# Swap by swap: an antibody Fv against a Bacilli transposase

Target, a transposase from Bacilli (possibly a single domain): MLNRNFEAKKPNQKWFTDISYLNYGKGQKAYISAIIDRYDLSIVAYKVSKRNDLKLVMDTLRLALQNNDVSNTVIHSDRGFQYTSKHYKKYLDTNNVKISMS

Starting Fv: VH: QVQLVQSGAEVRKPGASVKVSCKASGDKKGIYIDSWVRQAPGQGLEWMGSIFMIEGIAAYAQKFQGRVTITADESTSTAYMELSSLRSEDTAIYYCARLFIFLSSSYSWGKGTLVTVSS VL: DIQMTQSPSTLSASIGDRVTITCRASEGISNSFAWYQQKPGKAPKLLIYKATNLNSGAPSRFSGSGSGTDFTLTISSLQPDDFATYYCQQMDALQSTFGGGTKLEIK

The site lies mostly on the target's strands and is rich in nonpolar and aromatic side chains. Heavy F102 covers target D18, I19, S20, I32, A34 and I36, while heavy L103 meets F16, I36 and L41. CDR-H1 reaches target I43, CDR-H2 meets L22, Y24, I32, Y46 and V48, and CDR-L3 follows Y21 to N23.

Binder residues are marked heavy or light, and unmarked residues belong to the target. Numbering is sequential along each chain. Every structure and binding outcome here is a prediction from a modeled interface, not a measurement.

## 1. Heavy 52 and 54

Q: The starting Fv is the first running best. What follows from swapping F to Y at heavy position 52 and I to L at heavy position 54?

A: The candidate underperforms in silico. Heavy F52 originally lies against L22 and I32, and heavy I54 against Y46. A hydroxyl may suit that greasy patch poorly, but no reliable pose emerges to show it.

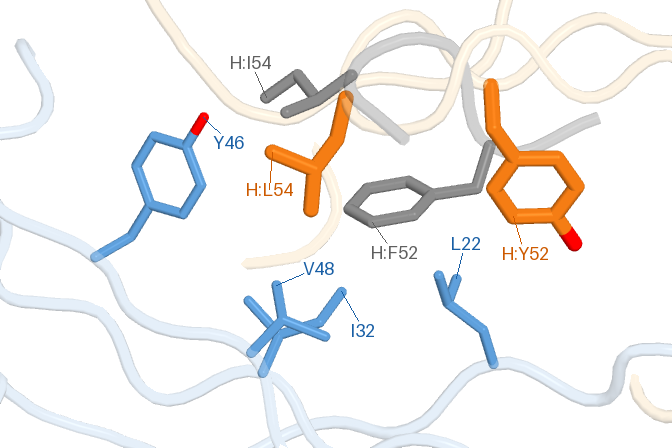
Heavy F52Y and I54L near target L22, I32, Y46 and V48, with old side chains gray, new ones orange and target residues blue. Here and below, any dashes link polar atoms that lie close in one sampled model; the text goes by what most predictions agree on, which may be fewer bonds.

## 2. Heavy 29 and 52

Q: What about K to R at heavy position 29 with F to N at heavy position 52?

A: The predicted effect is negative, and the pose is uncertain. Heavy K29 only grazes L41, so losing the ring against L22 and I32 is the likelier, though unisolated, cause.

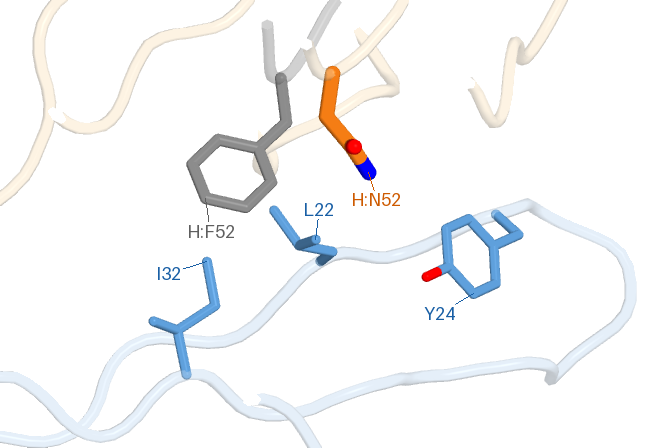
Heavy F52N near target L22, Y24 and I32.

## 3. Heavy 55 and light 93

Q: How do E to V at heavy position 55 and A to D at light position 93 fare?

A: They are expected to reduce affinity. Heavy V55 keeps the V48 contact. Light D93 stays on L22 and hydrogen-bonds to the N23 backbone, but light D92 loses its own bond to N23. Placing a second carboxylate beside nonpolar L22 may be costly.

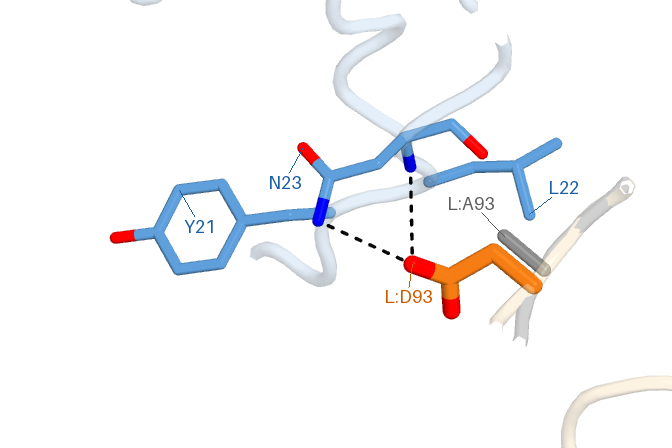
Light A93D near target Y21, L22 and N23, with the old binder laid onto the new pose.

## 4. Light 93 and 94

Q: What comes of A to R at light position 93 and L to G at light position 94?

A: Predicted binding is about the same. Both original residues touch L22. Light R93 instead hydrogen-bonds to S20 and leans on Y21, perhaps offsetting the packing that light G94 gives up. The running best stands.

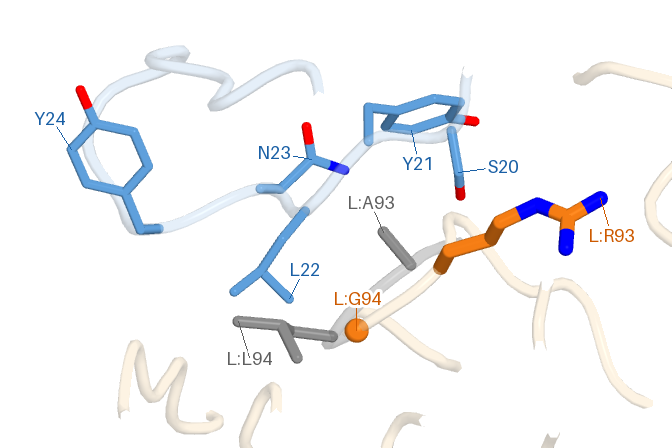
Light A93R and L94G along target S20 to Y24.

## 5. Heavy 31 and 102

Q: What happens with I to R at heavy position 31 and F to G at heavy position 102?

A: This candidate is far less likely to bind, by the model, and has no dependable pose. Glycine removes the ring spanning D18 to S20, I32, A34 and I36, while arginine brings charge where heavy I31 meets I43. Either swap could be responsible.

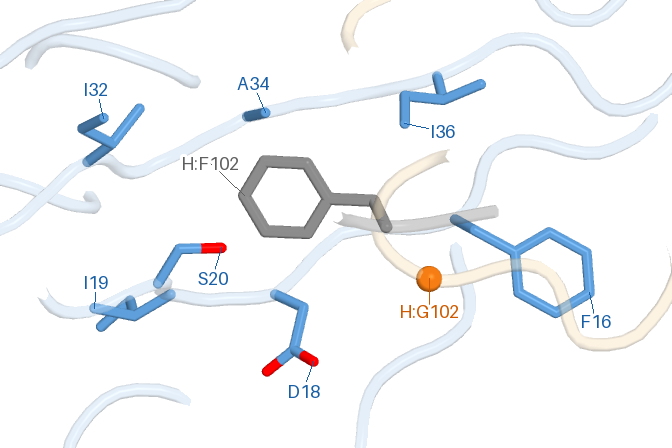
Heavy F102G near target F16, D18, I19, S20, I32, A34 and I36.

## 6. Heavy 54 and light 33

Q: How do I to V at heavy position 54 and F to L at light position 33 compare?

A: The predicted effect is neutral, so neither is kept. The shorter heavy V54 still reaches Y46, and light position 33 makes no lasting target contact with either side chain.

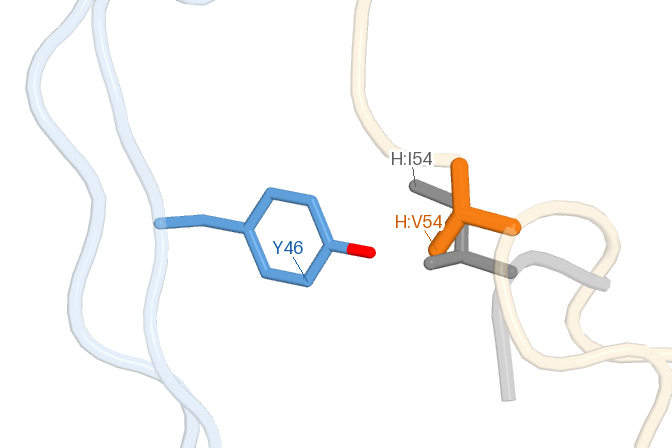
Heavy I54V beside target Y46.

## 7. Heavy 54 and light 95

Q: What about I to A at heavy position 54 with Q to L at light position 95?

A: The candidate outperforms in silico and becomes the running best. Light L95 extends glutamine's N23 contact to Y24 and G25, plausibly because leucine suits the aromatic surface. Light L94 shifts from L22 to Y24. Heavy A54 nearly lets go of Y46, which heavy I31 now reaches.

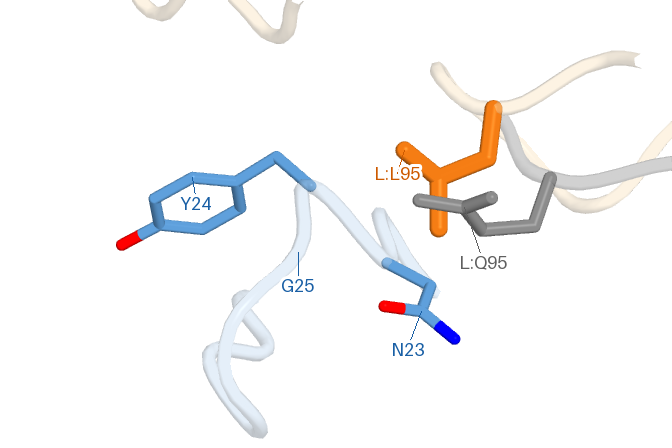
Light Q95L near target N23, Y24 and G25.

## 8. Heavy 54 and 58

Q: What does A to T at both heavy positions 54 and 58 do?

A: Expected affinity holds level, and the alanines stay. Heavy T54 turns a faint Y46 contact into a hydrogen bond, which may only repay the cost of shedding water. Heavy position 58 still just brushes Y24.

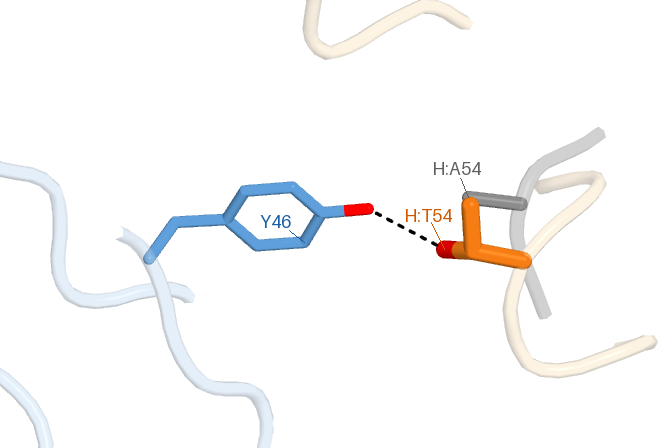
Heavy A54T beside target Y46.

## 9. Heavy 30 and light 94

Q: How do G to R at heavy position 30 and L to M at light position 94 fare?

A: They are expected to enhance affinity, and both carry forward. Where glycine merely skims I43, heavy R30 rests on L41 and hydrogen-bonds to the D40 and L41 backbones. Heavy K29 gains a backbone-to-backbone bond with I43. Light M94 lacks leucine's backbone bond to N23, but its flexible side chain reaches L22 as well as Y24.

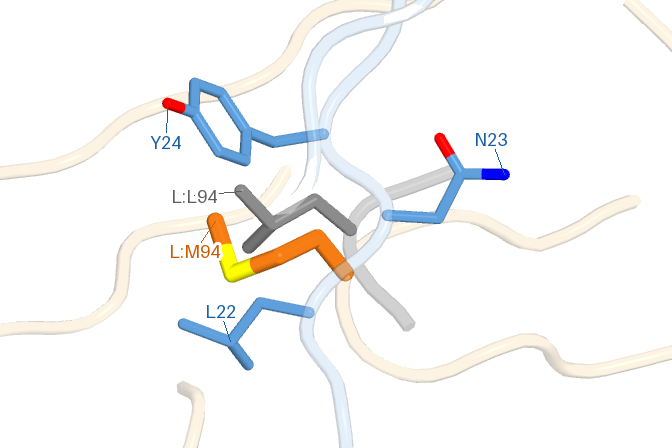
Light L94M near target L22, N23 and Y24.

## 10. Heavy 31 and light 95

Q: What comes of I to N at heavy position 31 and L to M at light position 95?

A: The predicted effect is strongly negative, with no trustworthy pose. In the running best, heavy I31 sits among I32, I43 and Y46, and light L95 spans N23 to G25. Polar asparagine in that nonpolar cluster seems the harsher swap.

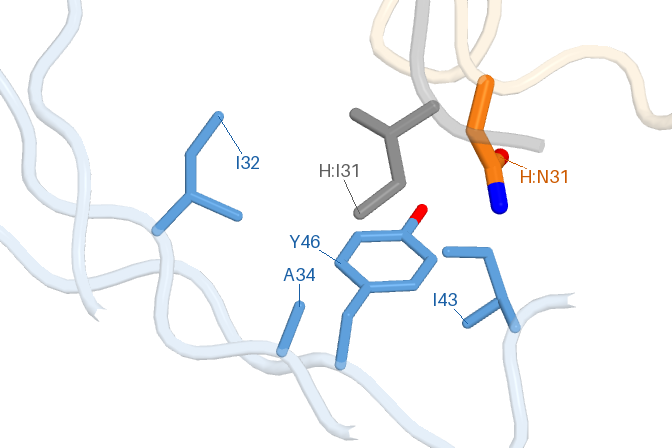
Heavy I31N near target I32, A34, I43 and Y46, with the candidate laid onto the earlier pose.

## 11. Heavy 31 and light 93

Q: What happens with I to L at heavy position 31 and A to L at light position 93?

A: By the model, this candidate is more likely to bind, making it the running best. Heavy L31 keeps I43 and Y46 but leaves I32, light L93 stays on L22, and heavy E55 gains a hydrogen bond to Y46. Other contacts vanish, including light D92's bond to Y21, so the explanation is unclear. Leucine may cover L22 more fully than alanine.

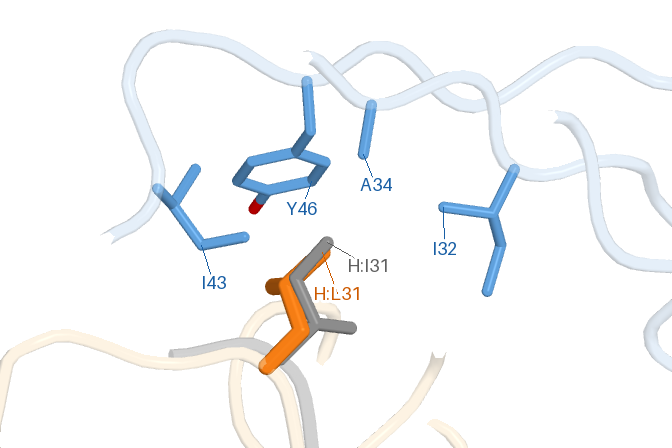
Heavy I31L near target I32, A34, I43 and Y46.

## 12. Heavy 58 and 103

Q: What about A to P at heavy position 58 with L to I at heavy position 103?

A: The candidate roughly ties in silico and is not kept. Heavy P58, like alanine, hardly reaches Y24. Heavy I103 retains L41 but loses I36, which appears tolerable.

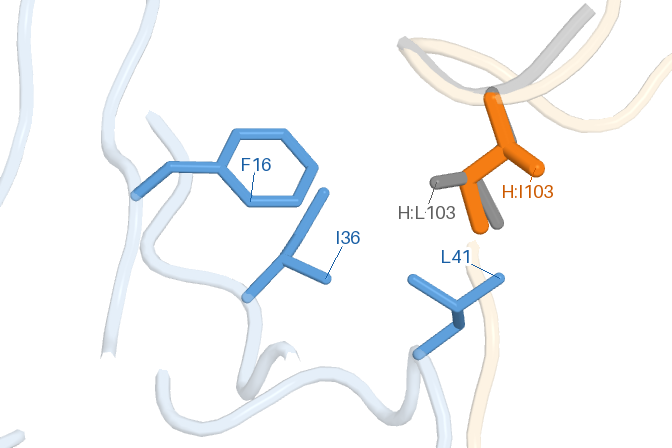
Heavy L103I near target F16, I36 and L41.

## 13. Heavy 31 and 57

Q: How do L to S at heavy position 31 and I to V at heavy position 57 compare?

A: They are expected to reduce affinity sharply, and the binder cannot be placed reliably. Small, polar serine probably cannot replace leucine against I43 and Y46, although trimming heavy I57 beside Y24 may contribute.

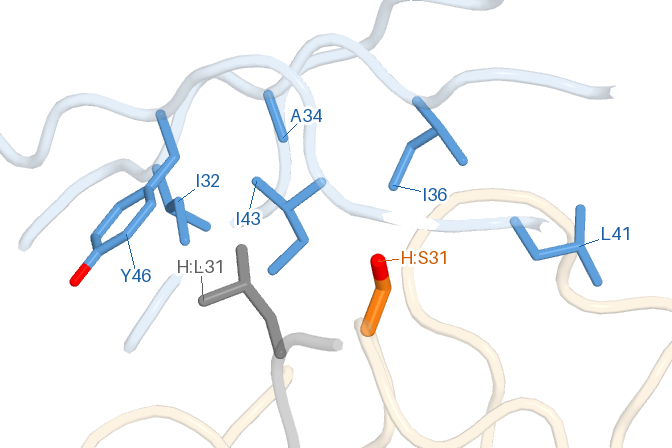
Heavy L31S near target I32, A34, I36, L41, I43 and Y46.

## 14. Heavy 57 and light 94

Q: What follows from I to Y at heavy position 57 and M to V at light position 94?

A: Binding is less likely, by the model. Heavy Y57 adds L22 to its Y24 contact, but heavy A59 loses Y24. Light V94 only grazes L22 and N23, apparently too short to bridge L22 and Y24 as methionine does.

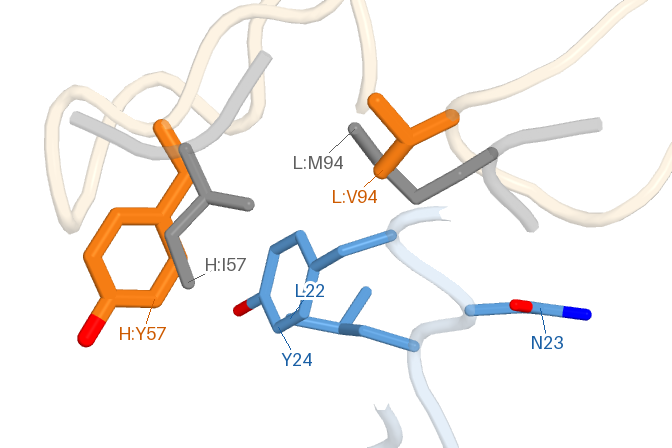
Heavy I57Y and light M94V near target L22, N23 and Y24.

## 15. Heavy 57 and light 93

Q: What do I to V at heavy position 57 and L to F at light position 93 do?

A: The pair underperforms in silico. Heavy V57 keeps Y24, and light F93 spreads from L22 onto N23 and Y24. Its ring may crowd its neighbors, since light M94 loses L22 and heavy A59 loses Y24. Heavy L103 also leaves I36.

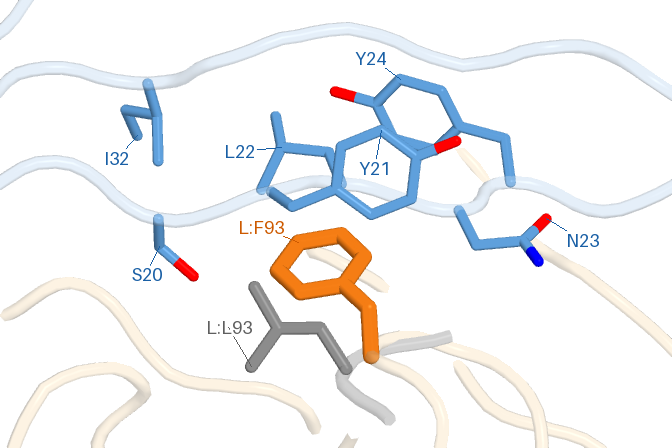
Light L93F near target S20 to Y24 and I32.

## 16. Heavy 33 and 55

Q: How do I to Q at heavy position 33 and E to Q at heavy position 55 fare?

A: The predicted effect is large and negative. Heavy Q33 loses isoleucine's faint touch on L22. Heavy Q55 keeps V48 but gives up both packing and hydrogen bonding with Y46. Glutamate may be the better acceptor for tyrosine, though these modest changes do not fully explain the drop.

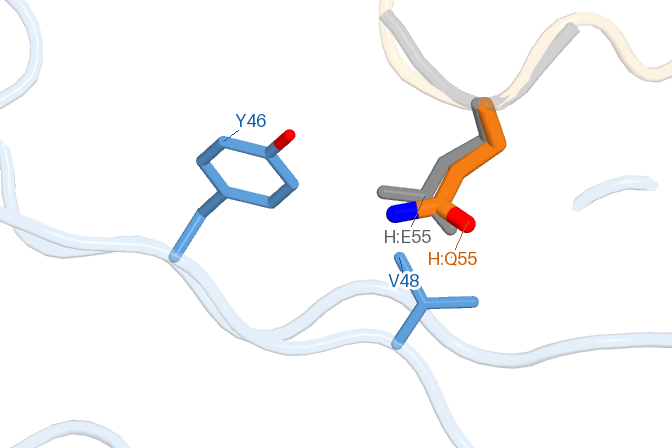
Heavy E55Q near target Y46 and V48.

## What this target wants

The overall best is candidate 11: VH: QVQLVQSGAEVRKPGASVKVSCKASGDKKRLYIDSWVRQAPGQGLEWMGSIFMAEGIAAYAQKFQGRVTITADESTSTAYMELSSLRSEDTAIYYCARLFIFLSSSYSWGKGTLVTVSS VL: DIQMTQSPSTLSASIGDRVTITCRASEGISNSFAWYQQKPGKAPKLLIYKATNLNSGAPSRFSGSGSGTDFTLTISSLQPDDFATYYCQQMDLMLSTFGGGTKLEIK

It carries heavy R30, L31 and A54 and light L93, M94 and L95. It far outperforms the starting Fv in silico, with a confidently modeled interface.

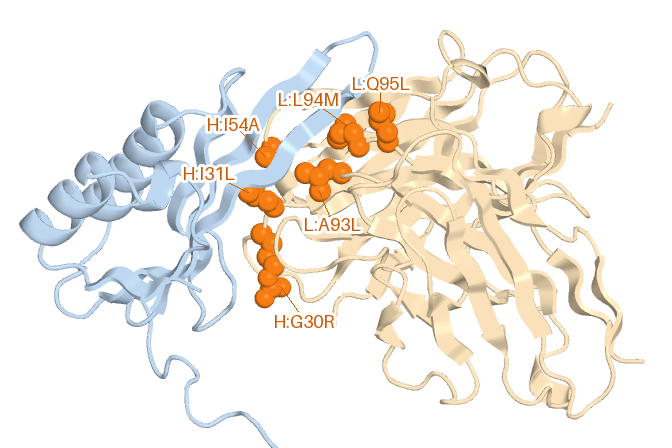
The final complex, with the target pale blue, the binder pale orange and side chains that differ from the start as orange spheres.

Because swaps come in pairs, lessons about single positions are inferences. The predictions favor a nonpolar center: phenylalanine at heavy 102 across the strands and at heavy 52 against L22 and I32, with leucine or isoleucine at heavy 31 against I43 and Y46 and at heavy 103 against L41. Along L22 to Y24, they favor heavy I57 and light L93, M94 and L95. The favored polar anchors are heavy R30 on the D40 and L41 backbones and heavy E55 on Y46. Heavy 54 tolerates several small side chains.

The predictions argue against polar residues at heavy 31, replacing heavy F52, E55 or F102, and putting aspartate or a bulky ring at light 93.